# Reading a minibinder's interface with a Staphylococcus phage protein

A tyrosine stands out in the binding site of this target, a phage protein from Staphylococcus: the starting design, a 90-residue minibinder, both packs against it and hydrogen bonds to it. All structures and binding outcomes here are computed rather than measured.

Target: MIDGKYAIYNNETYKVASIHGNEVLLVTEDERAEEQGFIAQTKAHTVHTLYYKRVARDDLEELYELFQEARYEGAIFDYYQDSDGNQYIGTNDKEKANTFGFNRVDDSYYNKIVNDDEIDKIINRNHIE

Starting binder: DPWARYARLFQAFVRALERELGVSAKKNGRRRFAPDYILVRYETPEGSVYVEAGRKGDELRLFFSVDSDSAAFIELVRRLYAEFEEAAAR

Each candidate is made from the current lead and compared with it, beginning with the starting binder. Target residues are marked as such, and all others belong to the binder.

## R78N + A89H

If R78N + A89H were the only difference from the current lead, would binding remain the same?

Result: No, it is predicted to decrease. In helix 2, R78 only grazes target S18, and A89 grazes target A44 and H45. The candidate cannot be placed confidently on the target, so contacts do not explain the loss.

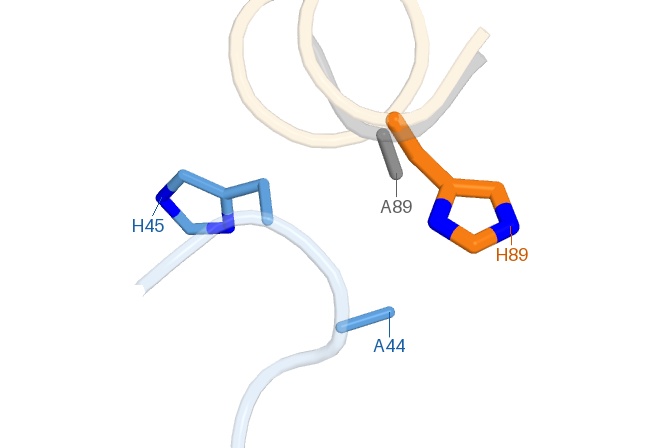
A89H is shown beside target A44 and H45, with the old side chain gray, the new one orange and target residues blue. Only one of the repeated predictions is pictured each time, with dashes for its possible hydrogen bonds; the discussion ignores those that don't recur across predictions.

## Y50K + D67Y

Can you tell whether Y50K + D67Y improves or worsens binding?

Result: Neither; it looks neutral in the prediction. On strand 3, K50 keeps the hydrogen bond to the backbone of target D3 but loses the ring's packing. On strand 4, Y67 gives up a salt bridge with target K5 while adding packing against target V16 and S18. Gains and losses may cancel.

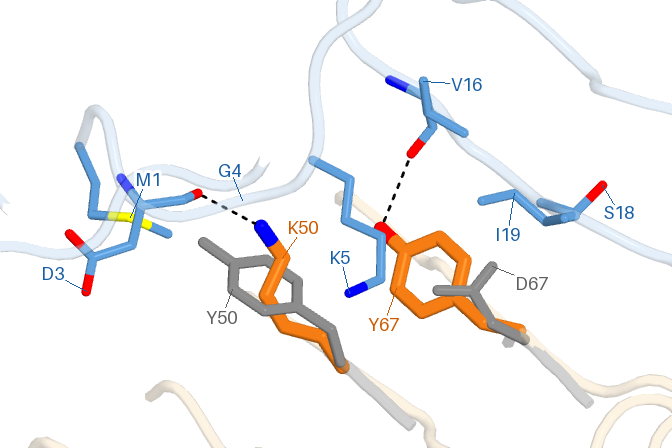
Y50K + D67Y appears with target D3, G4, K5, V16, S18 and I19.

## F63R

What is your best estimate: does F63R strengthen, weaken or preserve binding?

Result: It weakens binding greatly, by this prediction. F63, on strand 4, rests against target K15 and V27, and no reliable complex emerges with arginine. A plausible inference is that a positive charge is unwelcome beside the target lysine.

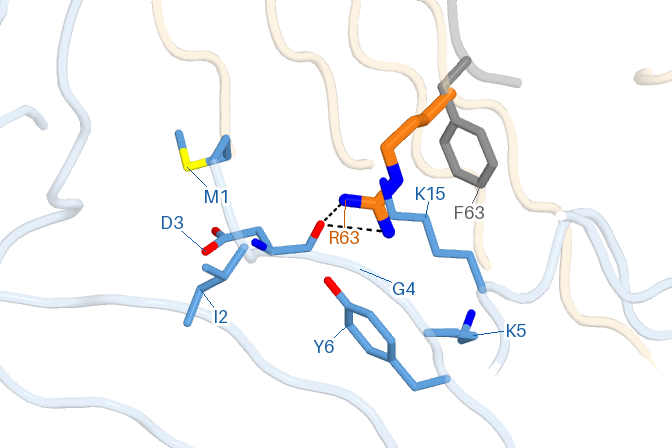
F63R is drawn with target K15 and target residues M1 through Y6.

## F33I + R78E

If F33I + R78E were the only difference, would binding remain the same?

Result: Yes, it is predicted to stay about the same. On strand 1, I33 retains the backbone hydrogen bonds to target Y80 and N111 and extends its packing from target V105 to target D106. E78 loses the light touch on target S18, and R32 loses packing with target D78 and Y109. This pair alone cannot separate the edits' effects.

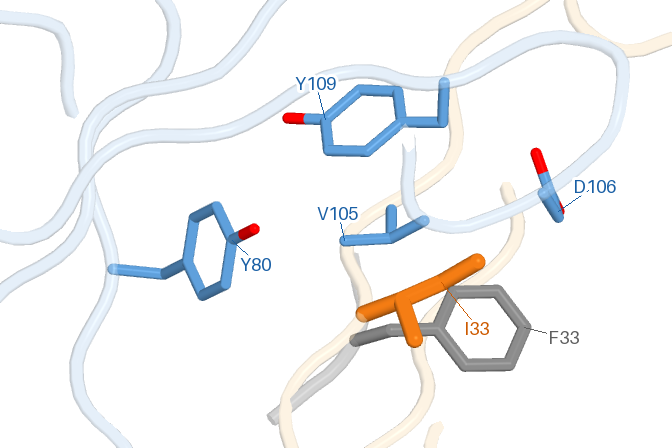
F33I is shown among target Y80, V105, D106 and Y109.

## S48T

Does S48T improve or worsen binding?

Result: Neither; the modelled effect is neutral. S48, on strand 3, hydrogen bonds to target K5, whereas threonine only brushes that lysine. The bond seems to contribute little.

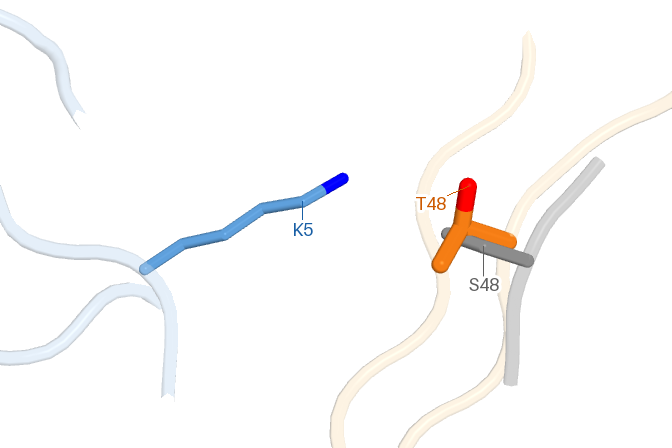
S48T appears beside target K5.

## G29N

Would you estimate that G29N strengthens, weakens or preserves binding?

Result: It preserves binding, by this prediction. Glycine and asparagine alike scarcely reach target N92 from strand 1, so the added amide finds no firm partner. Elsewhere, Y6 and A88 lose their packing with target H45 at no evident cost.

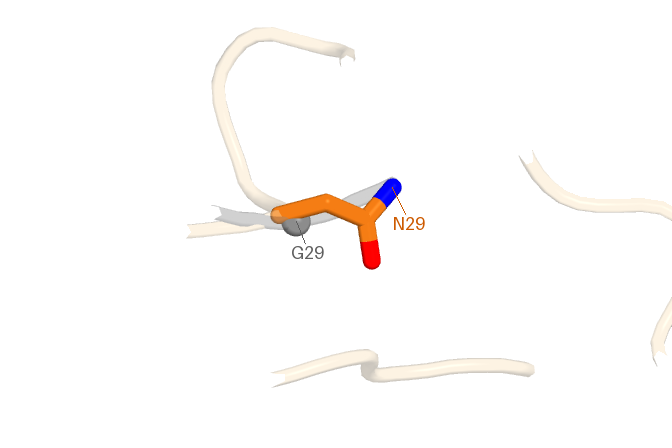
G29N is shown with no target residue close enough to draw.

## Y37R

With Y37R as the only change, would binding remain the same?

Result: Yes, it is expected to stay about level. Y37, on strand 2, lies against target M1 and Y80. Arginine instead hydrogen bonds to the backbone of target Q81, while L39 takes up contact with target M1, perhaps compensating for the missing ring.

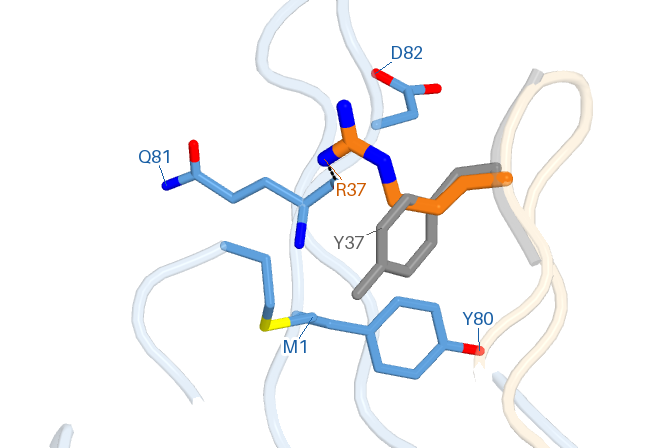
Y37R is drawn with target M1, Y80, Q81 and D82.

## S65I

Can you tell whether S65I improves or worsens binding?

Result: It worsens predicted binding. S65, on strand 4, hydrogen bonds to the backbone of target V16 and A17. Isoleucine has no hydroxyl and may crowd the closely paired strands, although this remains an inference because the candidate has no dependable placement.

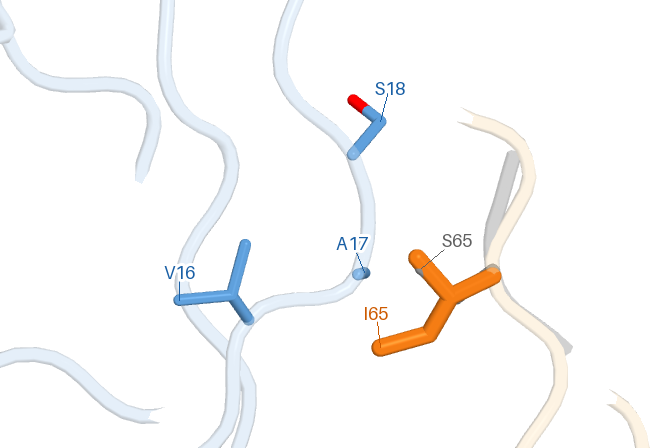
S65I is laid onto the earlier design's pose beside target V16, A17 and S18.

## F33I

What is your best estimate: does F33I alone strengthen, weaken or preserve binding?

Result: It strengthens binding, by this prediction, and the candidate becomes the current lead. I33 keeps the backbone bonds to target Y80 and N111 and the packing with target V105, and adds target D106 and Y109. Neighbouring R31 gains packing and a backbone hydrogen bond with target Y109.

Isoleucine's branched side chain favors strands and may seat this one better. Since F33I + R78E is neutral on the same background, R78E appears to cancel the benefit.

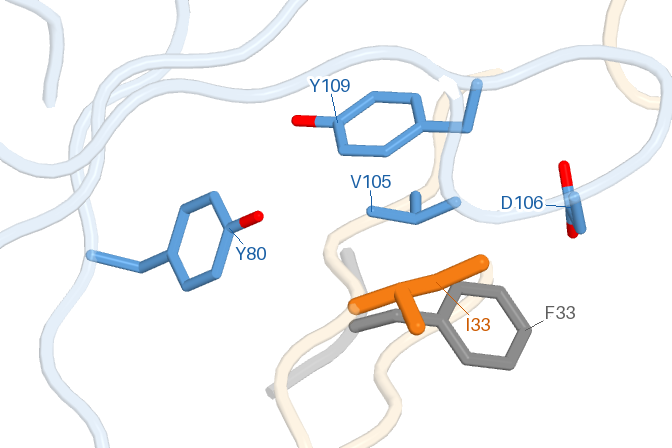
F33I appears with target Y80, V105, D106 and Y109.

## D67A

If D67A were the only difference from the current lead, would binding remain the same?

Result: No, it is predicted to increase, and D67A is carried forward. Alanine gives up the salt bridge with target K5 and the hydrogen bond to the backbone of target I19, yet still touches both residues. V66 gains packing with target S18. Partly burying a carboxylate means stripping away water, a cost that aspartate's polar contacts may not repay here.

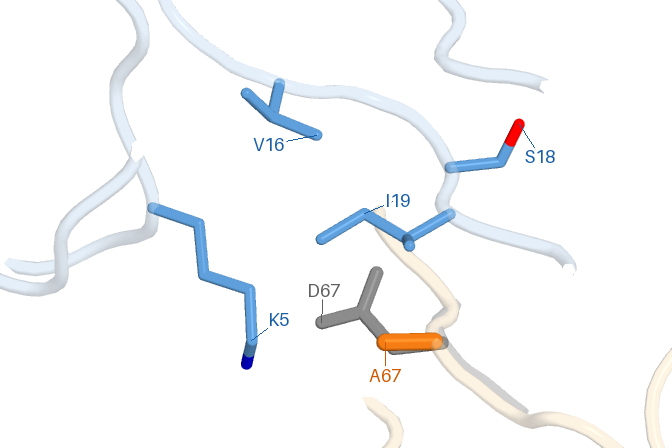
D67A is shown with target K5, V16, S18 and I19.

## R32K + Y50L

Does R32K + Y50L improve or worsen binding?

Result: It improves predicted binding, and both edits join the current lead. On strand 1, K32 keeps the salt bridge with target D3 and the packing with target D78 and Y80. It also reaches target F67 and hydrogen bonds to the backbone of target Q68 and Y79, suggesting that its compact charged tip fits where arginine's broad one does not.

L50 loses tyrosine's hydrogen bond but stays against target D3, and R30 gains a salt bridge with target E69. Neither edit can take sole credit.

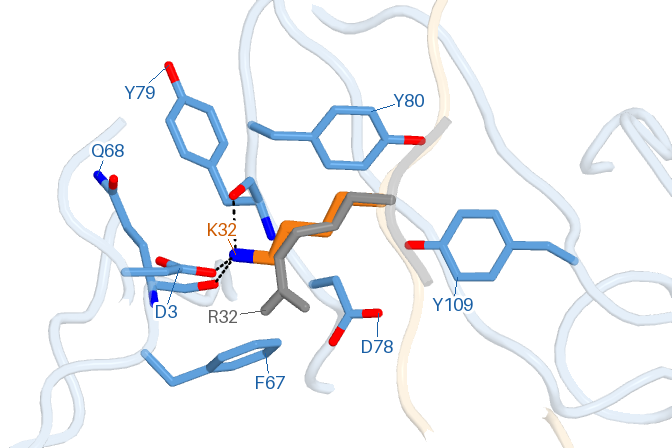
R32K is drawn among target D3, F67, Q68, D78, Y79 and Y80.

## A89L

Would you estimate that A89L strengthens, weakens or preserves binding?

Result: It preserves binding, by this prediction. Leucine reaches from helix 2 to pack against target H45, which A89 only skims. However, A88 loses its contact with that histidine, so the packing may simply shift.

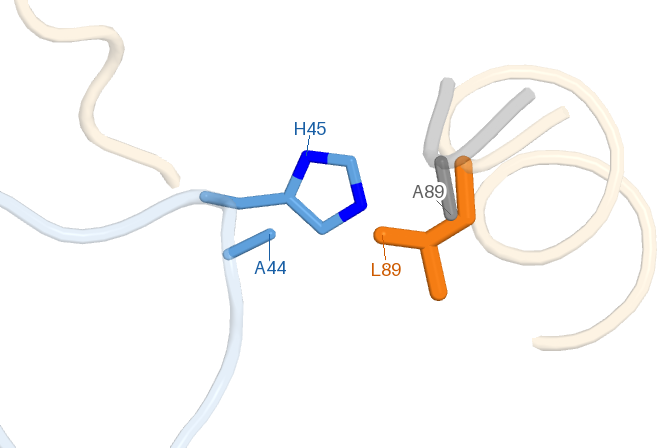
A89L appears beside target A44 and H45.

## F63D

With F63D as the only change, would binding remain the same?

Result: Yes, computed binding is about the same. Aspartate trades the ring's packing against target K15 and V27 for a salt bridge with that lysine. Set beside F63R on an earlier lead, this suggests that the position accepts either an aromatic ring or a complementary charge, but resists a positive one.

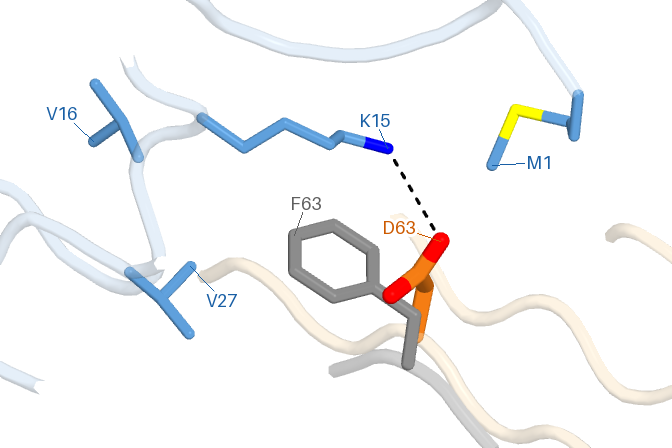
F63D is shown with target M1, K15, V16 and V27.

## A67W

Can you tell whether A67W improves or worsens binding?

Result: It worsens predicted binding. Tryptophan keeps the contacts with target K5 and I19 and adds target I128, so lost contacts do not explain the decline. Its bulk may fit less comfortably than alanine, although tyrosine, paired with Y50K, is tolerated in place of aspartate.

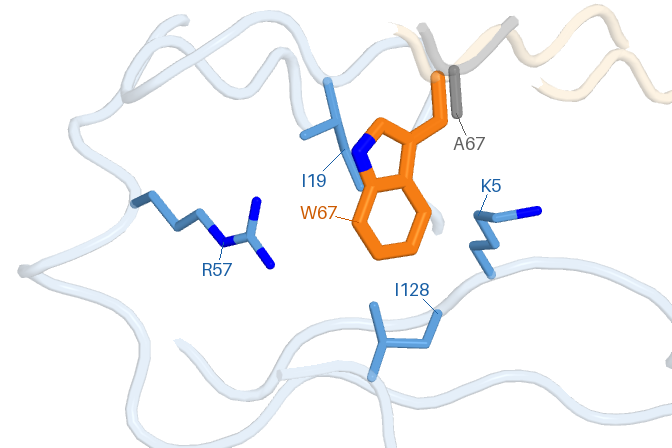
A67W is drawn with target K5, I19, R57 and I128.

## L62S

What is your best estimate: does L62S strengthen, weaken or preserve binding?

Result: It strengthens binding, by this prediction, and L62S enters the current lead. On strand 4, leucine only grazes target H45, T46 and L50, and serine is similarly remote from target K43 and H45.

The gains lie elsewhere: Y6 in helix 1 hydrogen bonds to target H45, E52 forms a salt bridge with target K15, and F63 meets target A17. The smaller residue may let its surroundings settle against the target.

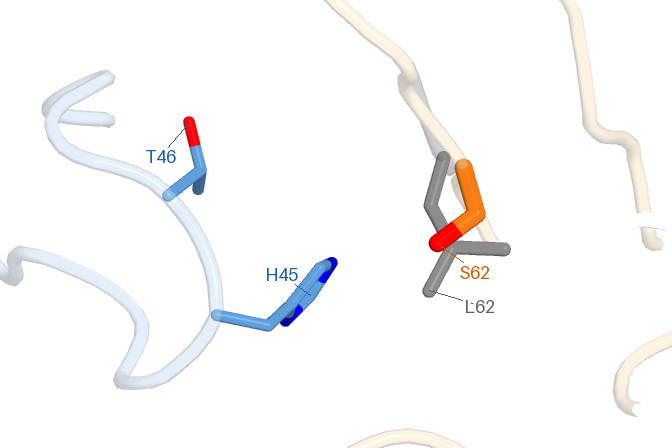
L62S appears near target H45 and T46.

## R31E

If R31E were the only difference, would binding remain the same?

Result: Yes, it is predicted to hold about steady. The charge reversal on strand 1 replaces a salt bridge with a like charge close to target D106. Packing and the backbone hydrogen bond with target Y109 survive, and they may matter more than charge.

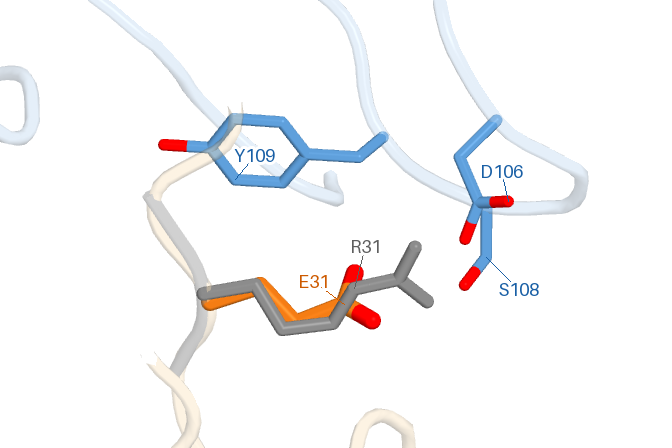
R31E is shown with target D106, S108 and Y109.

## K32R + D69Y

Does K32R + D69Y improve or worsen binding?

Result: It worsens modelled binding. Arginine gains a salt bridge with target D78 but loses contact with target F67 and the bonds to the backbone of target Q68 and Y79. In a loop, Y69 keeps the backbone bond to target H20 and adds packing with target G21. The losses point toward position 32, but the pair does not isolate it.

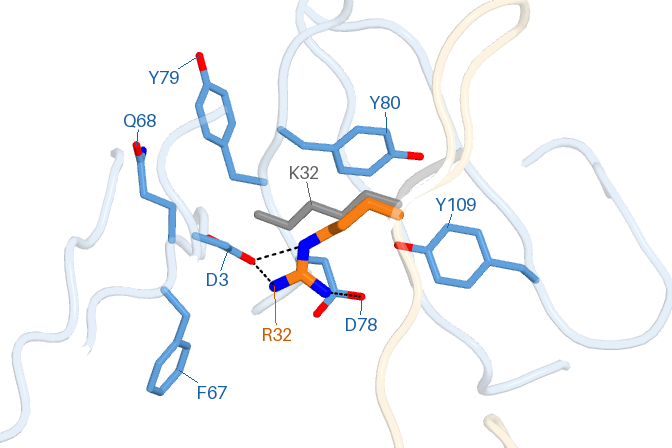
K32R is drawn among target D3, F67, Q68, D78, Y79 and Y80.

## D69K

Would you estimate that D69K strengthens, weakens or preserves binding?

Result: It preserves binding, by this prediction. Both residues hydrogen bond to target H20 through their own backbone, which probably explains why reversing the side chain's charge matters little.

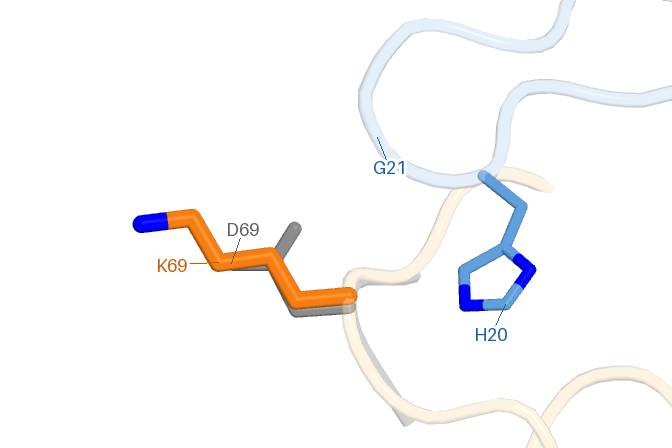
D69K appears beside target H20 and G21.

## R32K + F33I + Y50L + L62S + D67A

The best design overall carries these edits and is predicted to bind far better than the start, with a confidently modelled interface.

Final binder: DPWARYARLFQAFVRALERELGVSAKKNGRRKIAPDYILVRYETPEGSVLVEAGRKGDELRSFFSVASDSAAFIELVRRLYAEFEEAAAR

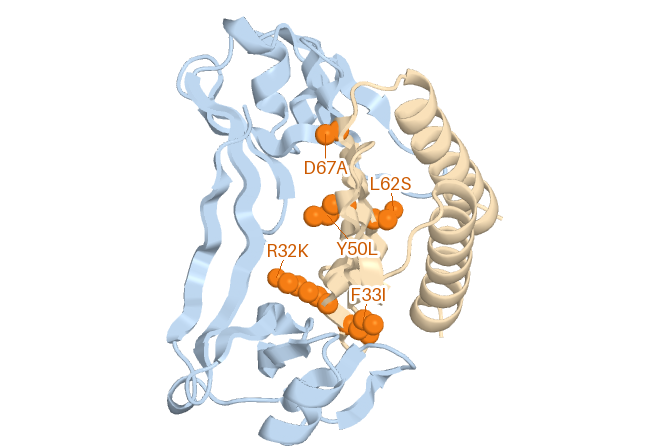
The whole final complex shows the target in pale blue and the binder in pale orange, with side chains that differ from the start as orange spheres.

## What this target wants from a binder

The predictions favor an interface carried by binder strands 1 and 4. On strand 1, they favor branched, hydrophobic isoleucine at 33 against target V105 and Y109. They also favor lysine at 32, reaching target D3 and the target backbone, together with leucine at 50 on strand 3, though neither is tested alone.

Strand 4 pairs with the backbone of target A17 and I19, and small side chains fare best at several of its positions: serine at 62, hydrogen-bonding serine at 65 and alanine at 67. Position 63 can be aromatic or acidic beside target K15. Positions 31 and 69, which bond through their backbones, tolerate charge reversal.

The predictions argue most strongly against arginine at 63, and also against isoleucine at 65 and tryptophan at 67. More tentatively, they favor keeping arginine at 78.